# Designing a minibinder against a Mut7-C RNAse domain-containing protein

The target is a Mut7-C RNAse domain-containing protein from Thermoprotei.

Target sequence: MKFIADSMLGDVARWLRMLGYDTLYSRSIKDHEILRIAERDDRVILTRDISLVRRARKRGLRAILIDSTEIVDVLTKISLKTGIEVKFKEKETRCPYCNTLLVIITKAEALSFVPPSVGAKYDKFWKCPKCGKIYWQGNHWRTINEIIEKVNKNVISIKSTNLRRGVRDGGGHRSQ

Starting binder sequence: MPPLSDEDFEFYLFLYRYALKLRPDRDVAREAVEFFGAYGEEMLRRFLRYVRRNGSRRAQRVVRRAYREYRRRQ

Predicted complex (target, then binder):
Amino acid sequence: MKFIADSMLGDVARWLRMLGYDTLYSRSIKDHEILRIAERDDRVILTRDISLVRRARKRGLRAILIDSTEIVDVLTKISLKTGIEVKFKEKETRCPYCNTLLVIITKAEALSFVPPSVGAKYDKFWKCPKCGKIYWQGNHWRTINEIIEKVNKNVISIKSTNLRRGVRDGGGHRSQ
Amino acid sequence: MPPLSDEDFEFYLFLYRYALKLRPDRDVAREAVEFFGAYGEEMLRRFLRYVRRNGSRRAQRVVRRAYREYRRRQ
């Protein structure tokens, strides 16, 4: 599953990249470029602009209207509409800045790039081979796991509620 | 440590602002202050300014407390 996000959705793109999904984003990308790239690359369009959603659907493209500012709600909606897994995959995570697949590196390789307190405390590191940014599983990483847990609980709850109410999409389309 | 580039600052700020949004506690605040402080007073000041302008009241409180603790150890 590949995505393209409009210029207002930089944080959403960063989260999807950390979850391992190829997500294009640019602060300056224009609507016609979004449509062209989404069609070329078979990407799901993420946008706050209903008119872009309508234009995409007229061209037979998939688009999701993002109407919440809360990342848990946004990722819940994307998961329900696309069926993507929302979990951390340490070998498939992407640089939130540049979308490149991250590489696991040794502690010895990481030590010259991080503060001494980080190097002393953590043993597992990732590096972006393109931009060189270093990541580790600190307190900020714990937040990623909490977001994942909340999203998955929401998805399970919404699917359970839909089953109890008998809401079906002909057995094959339970999209939100 | 040499100062972070604007690009690297924005990246680590992205990580820590979400951590403080969901878990505005003393452990997150201490780690963030120590992290940005390792890159110099200007980087720490930029982080503190961001939290003052954009953080919840609880995030502002725990970060301010962590900063006072950090300064006492300098």
């Amino acid at each position: 599953m590949k995505f393209i996000a409009d210029s207002m959705l930089g944080d959403v793109a960063r989260w999807l990249r950390m979850l391992g999904y190829d997500t294009l984003y640019s602060r300056s990308i224009k609507d016609h470029e979004i449509l062209r790239i989404a069609e070329r690359d078979d990407r799901v369009i993420l946008t706050r602009d209903i008119s872009l959603v309508r234009r995409a659907r007229k061209r037979g493209l998939r688009a999701i209207l993002i109407d919440s500012t809360e990342i848990v709600d946004v990722l819940t909606k994307i998961s329900l509409k696309t069926g993507i897994e929302v979990k951390f995959k340490e070998k498939e995570t992407r640089c939130p800045y540049c979308n490149t697949l991250l590489v696991i590196i040794t502690k010895a390789e990481a030590l010259s790039f991080v503060p001494p307190s980080v190097g002393a405390k953590y043993d597992k590191f990732w590096k972006c081979p393109k931009c060189g940014k270093i990541y580790w599983q600190g307190n900020h990483w714990r937040t990623i796991n909490e977001i994942i847990e909340k999203v998955n609980k929401n998805v399970i709850s919404i699917k359970s509620t839909n089953l109890r109410r008998g809401v079906r999409d002909g057995g094959g389309h339970r999209s939100q | 440590m040499p100062p972070l580039s604007d690009e690297d600052f924005e990246f680590y700020l992205f990580l820590y602002r979400y951590a403080l949004k969901l878990r505005p506690d003393r452990d997150v605040a201490r780690e963030a202050v120590e992290f940005f402080g390792a890159y110099g007073e200007e980087m720490l000041r930029r982080f503190l300014r961001y939290v003052r302008r954009n953080g919840s009241r609880r995030a502002q409180r725990v970060v301010r407390r962590a900063y006072r603790e950090y300064r006492r150890r300098q």

All structures here were computed, so every effect on binding is a prediction, not a measurement.

## 1. L15F

In the binder's first helix, L15 touched target H140. With phenylalanine there, the modelled interaction got much stronger, and this candidate became the working design. The ring kept H140 and also reached target M18, P96 and Y135, probably filling a hydrophobic hollow that leucine had left partly empty.

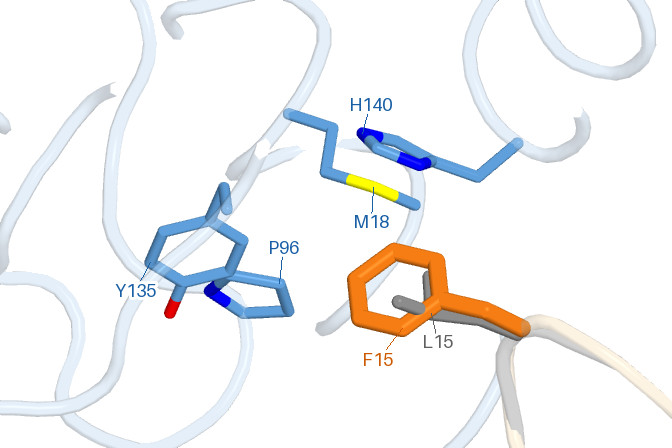
L15F beside target M18, P96, Y135 and H140, with the old side chain gray, the new one orange and target residues blue. Throughout, dashed lines are the polar contacts of just the one model drawn; only those that persist from model to model count as bonds in the text.

## 2. L22F

Farther along that helix, L22 rested against target T143 and I147. The mutation strengthened the modelled interaction and was kept. F22 added target I71 and V72, suggesting that its ring spanned a nonpolar patch too wide for leucine.

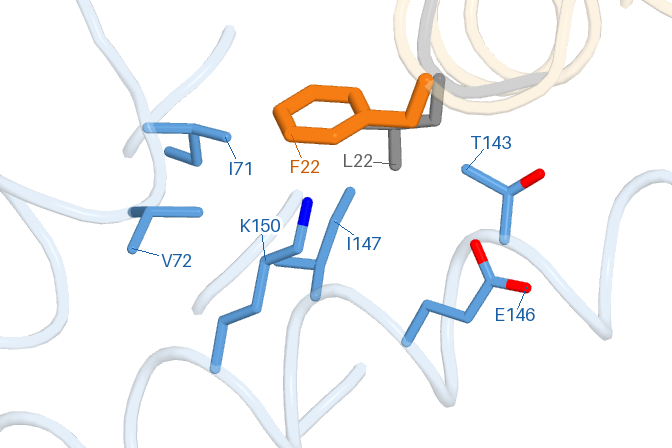
L22F with target I71, V72, T143, E146, I147 and K150.

## 3. D8S + K21M + F22Y

Binder D8 and K21 formed salt bridges with target K133 and E70, respectively, while F22 covered the patch around target I71 and I147. The modelled interaction got weaker, so the candidate was dropped. Both bridges disappeared, whereas Y22 kept phenylalanine's partners. Lost charge pairing is a plausible cause, but the mutations cannot be judged separately.

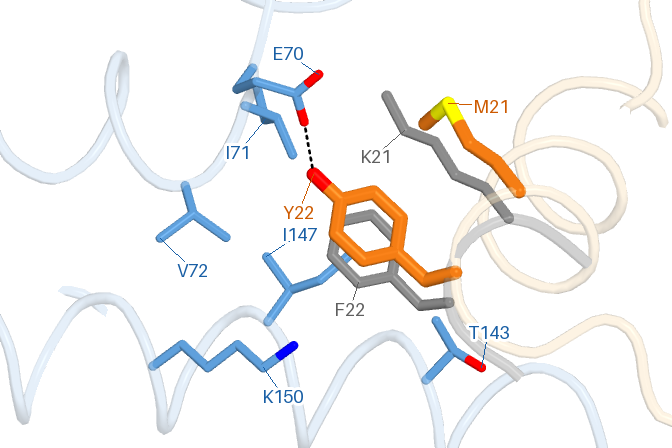
F22Y and K21M with target E70, I71, V72, T143, I147 and K150.

## 4. M43T

M43, in the binder's third helix, had no consistent contact with the target. Threonine left the modelled interaction about the same and was not adopted. It too stayed clear of the target, which probably explains the indifference.

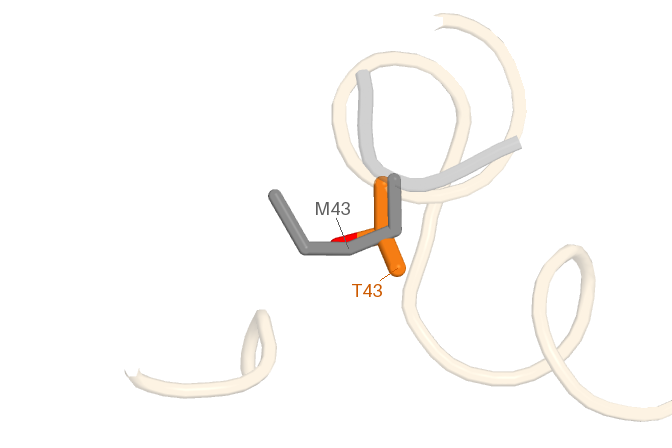
M43T, with no target residue near enough to be drawn.

## 5. K21V

This candidate changed only binder K21, the partner of target E70. A much weaker modelled interaction ruled it out. Valine offered no replacement for the salt bridge, and binder F14, F15 and F22 each lost some packing. Since candidate 3 lost the same bridge at less cost, valine's poor fit in helices may have contributed.

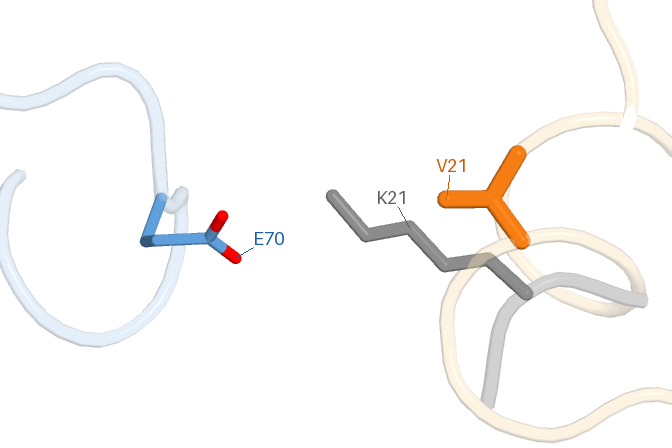
K21V near target E70.

## 6. D8E + K21R + E31S

Binder D8 and K21 paired with target K133 and E70, and E31, in the second helix, hydrogen-bonded to target Y122, N139 and H140. Together the mutations weakened the modelled interaction and were discarded. R21 preserved its bridge, but E8 only grazed K133, and S31 touched N139 without the hydrogen bonds. Serine may have been too short, although its share of the loss is unknown.

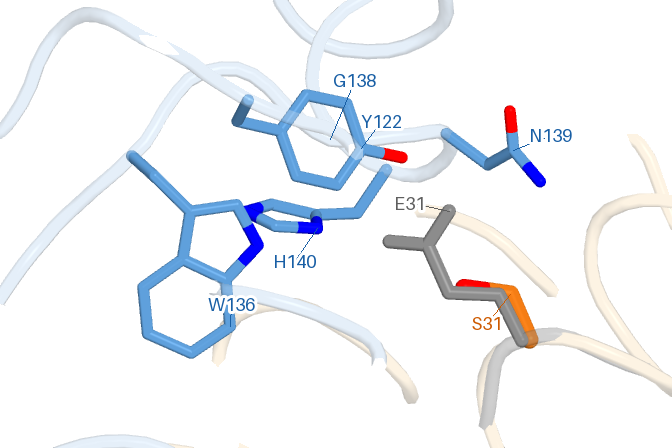
E31S with target Y122, W136, G138, N139 and H140.

## 7. R17A

R17, in the binder's first helix, formed a salt bridge with target D11 while lying near the positive target R14. With alanine, the modelled interaction became far weaker, and arginine was retained. A17 made no lasting contact, and the bridge from binder K21 to target E70 also vanished. Pairing with D11 apparently outweighed any repulsion from R14.

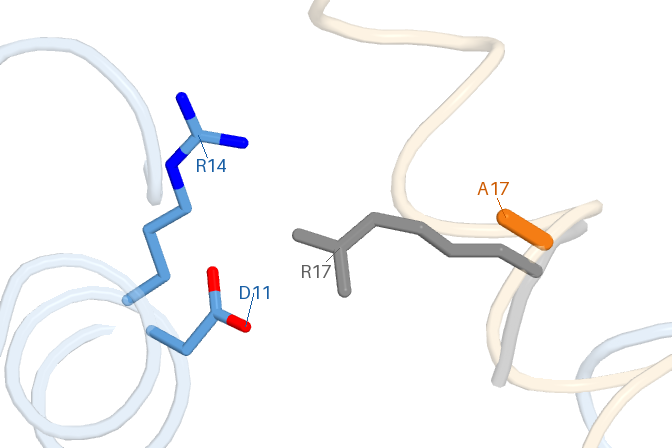
R17A with target D11 and R14.

## 8. F14W + R23I + D27I

Binder F14 lay against target D11, R14, W15 and M18. The binder's loop residue R23 touched target R142 and E146, and its D27 skimmed target N139. The modelled interaction weakened, leaving the working design unchanged. W14 hydrogen-bonded to D11, I23 met target R142 and T143, and I27 leaned on N139. These contacts do not explain the decline or single out a mutation.

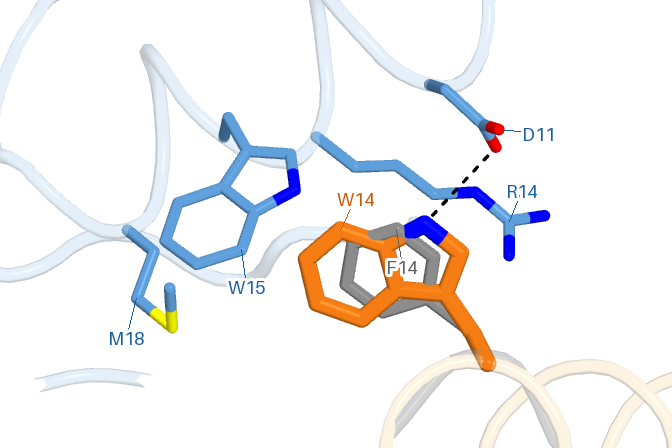
F14W with target D11, R14, W15 and M18.

## 9. F22I

Binder F22 reached target I71, V72, T143 and I147. Isoleucine gave a weaker modelled interaction and was rejected. It touched only target T143 and E146. As with leucine, a smaller aliphatic side chain seemed unable to span the patch.

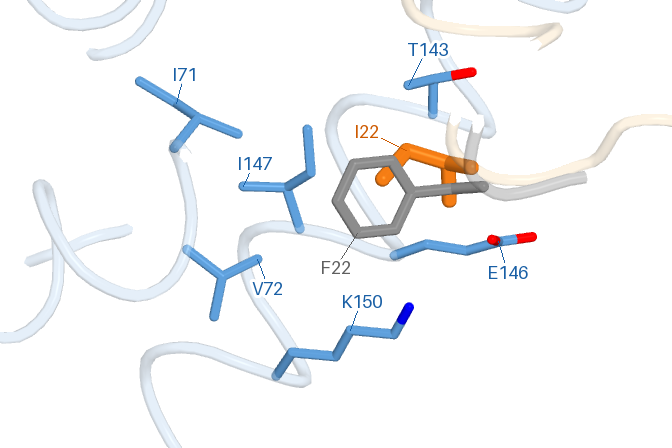
F22I with target I71, V72, T143, E146, I147 and K150.

## 10. A38W

A38, in the binder's second helix, sat against target P115. The modelled interaction got weaker with tryptophan, so alanine stayed. W38 spread over target F113 through P116, but binder F14 and F15 lost target M18. Extra bulk here may have disturbed the first helix's seating.

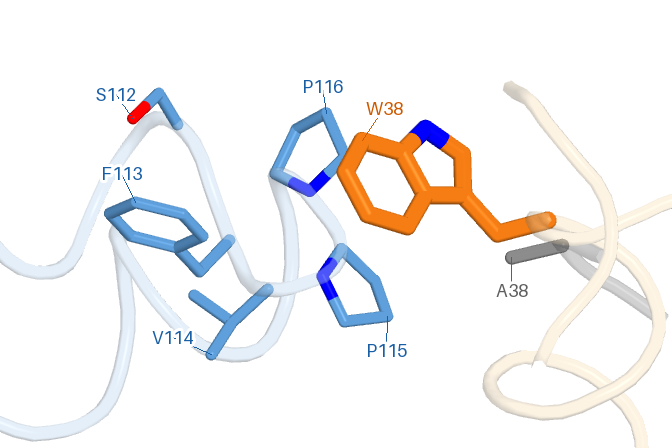
A38W with target S112, F113, V114, P115 and P116.

## 11. A38V

Valine was tried next in place of the binder alanine beside target P115. It also weakened the modelled interaction and was set aside. The binder shifted, V38 met target V118 and W136, and binder Y12 lost its hydrogen bond to the backbone of target I134. Both substitutions suggest that the original fit left little spare room.

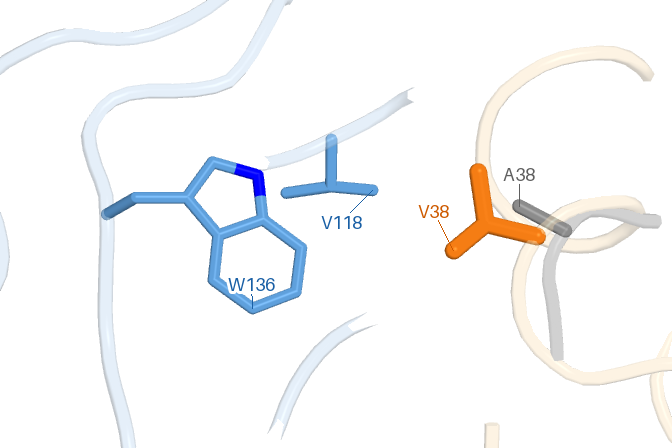
A38V with target V118 and W136, the old binder overlaid on the new pose.

## 12. D27R

Binder D27, in the second helix, only brushed target N139. Reversing its charge made little difference to the modelled interaction, and aspartate remained. The new arginine lay near the like-charged target R142, perhaps with enough freedom at this edge to limit repulsion.

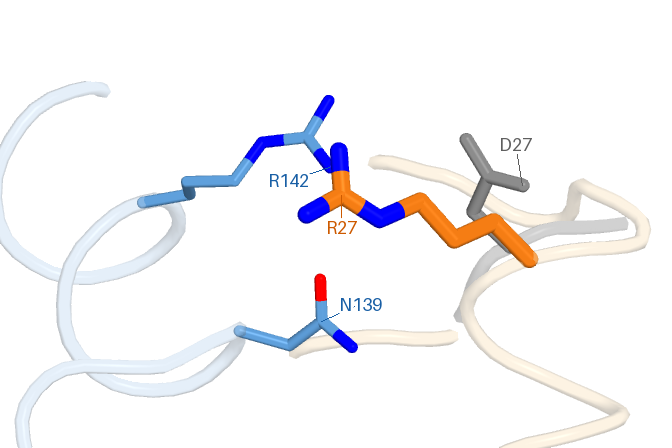
D27R with target N139 and R142.

## 13. Y39R

Y39, also in the binder's second helix, rested on target P115. Arginine made the modelled interaction weaker and was not carried forward. It hydrogen-bonded to the backbone of target F113 but gave up the proline contact. Aromatic rings pack well against proline, and the new bond probably failed to compensate.

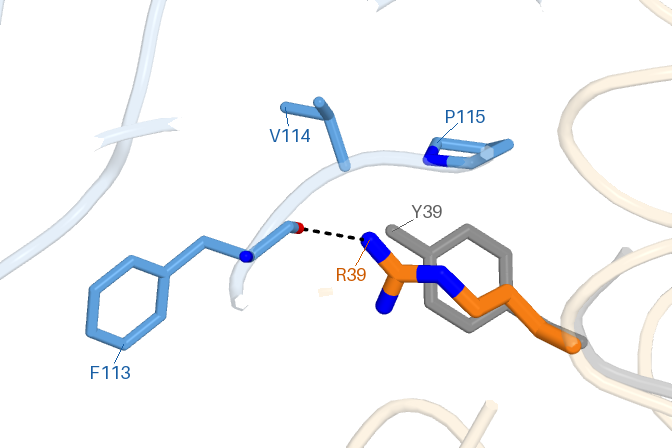
Y39R with target F113, V114 and P115.

## 14. F11I

In the first helix, binder F11 touched target P96 and K133. The modelled interaction grew stronger, and I11 entered the working design. Isoleucine kept both partners and added target R14 and Y97. Its compact, branched shape may have suited this site better than a flat ring.

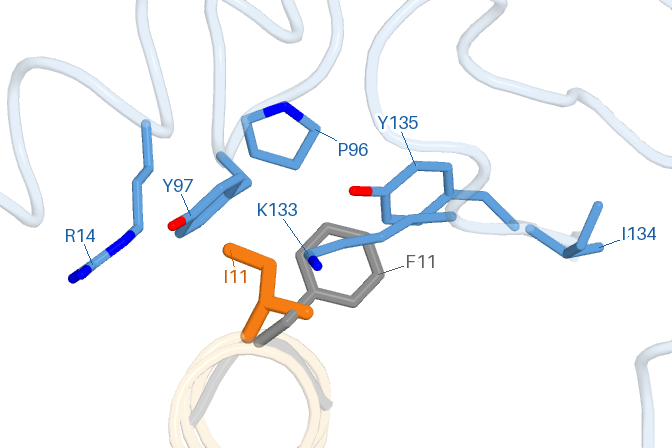
F11I with target R14, P96, Y97, K133, I134 and Y135.

## 15. Y18Q

Binder Y18, in the first helix, hydrogen-bonded to target D11 and lay against target W15 and I71. Glutamine made the modelled interaction much weaker, and the candidate was dropped. Q18 retained only W15, and binder I11 lost target R14 and K133. In this setting, glutamine apparently replaced neither the ring's packing nor its hydrogen bond.

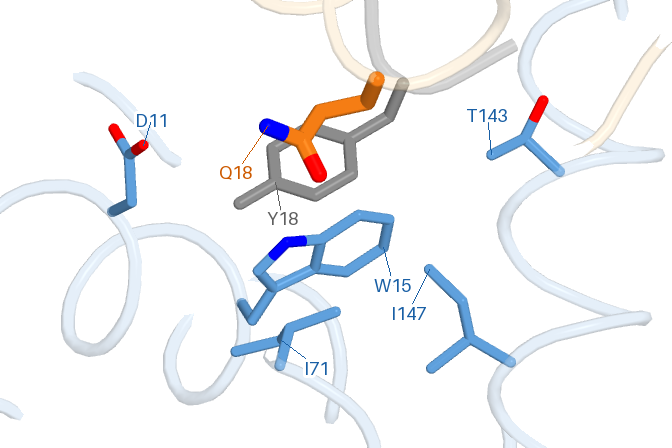
Y18Q with target D11, W15, I71, T143 and I147.

## 16. Y18Q + R23N + E69R

Binder Y18 again started against target D11, W15 and I71. Binder R23 bridged to target E146 beside the positive target R142, while binder E69, in the fourth helix, had no regular target partner. The modelled interaction got stronger, and all three mutations joined the working design.

This time Q18 hydrogen-bonded to both D11 and W15. N23 only grazed the target, R69 made no persistent contact, and binder K21 lost its bridge to target E70. Comparison with candidate 15 shows that R23N, E69R or both reversed the result of Y18Q alone. Relief of repulsion near R142 is possible, but candidate 8 also removed that arginine without a net gain, so the cause remains uncertain.

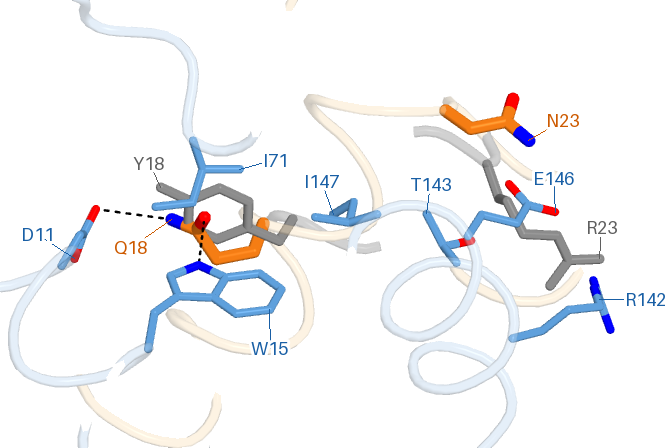
Y18Q and R23N with target D11, W15, I71, R142, T143, E146 and I147.

## 17. Y16F

Binder Y16, in the first helix, leaned against target H140. Removing its hydroxyl left the modelled interaction essentially unchanged, and tyrosine was kept. F16 made the same contact, suggesting that the ring sufficed.

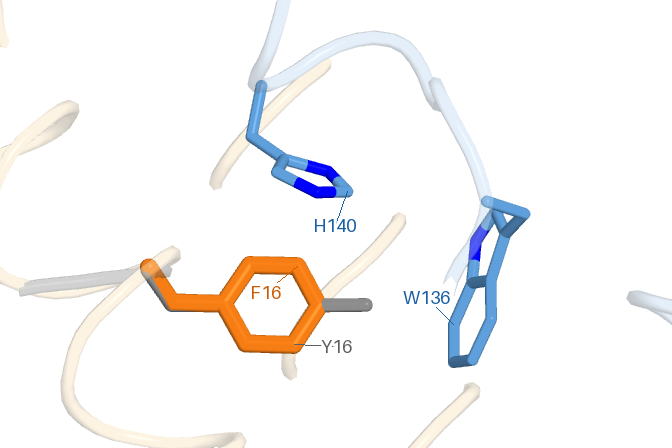
Y16F with target W136 and H140.

## The final design

Candidate 16 was the best overall, combining F11I + L15F + Y18Q + L22F + R23N + E69R. Its interface was confidently predicted, and its modelled interaction was much stronger than the starting design's.

Final binder sequence: MPPLSDEDFEIYLFFYRQALKFNPDRDVAREAVEFFGAYGEEMLRRFLRYVRRNGSRRAQRVVRRAYRRYRRRQ

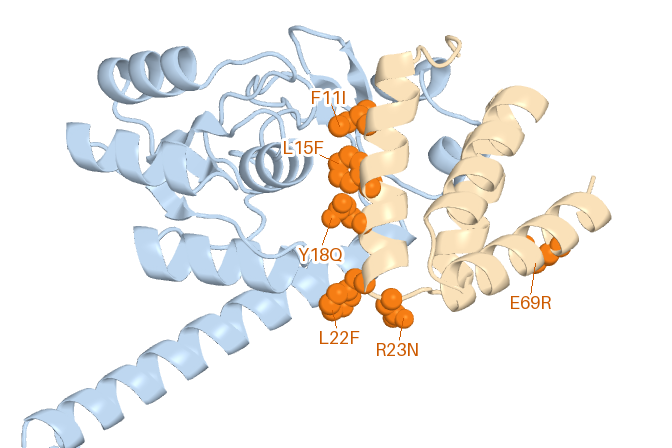
The final complex, with the target pale blue, the binder pale orange and side chains that differ from the start as orange spheres.

## What this target wants from a binder

The predictions favored a first helix with well-matched hydrophobic side chains: phenylalanine at binder position 15 against target M18, P96, Y135 and H140; phenylalanine at 22 against target V72, T143 and I147; and isoleucine at 11 beside target P96 and Y97.

Among the binder's polar residues, they favored arginine at 17, paired with target D11, and lysine over valine at 21, although its salt bridge proved dispensable. Glutamine at 18 was favored only alongside R23N + E69R. Binder D8 near target K133 and E31 near target Y122 and N139 kept their polar contacts, but were never tested alone.

Against target P115, the models preferred a small alanine at binder position 38 and an aromatic ring at 39. They argued against bulk at 38, arginine at 39, smaller aliphatic residues at 15 or 22, and alanine at 17. Additional contacts did not guarantee stronger predicted binding, and a mutation's value could depend on the changes accompanying it.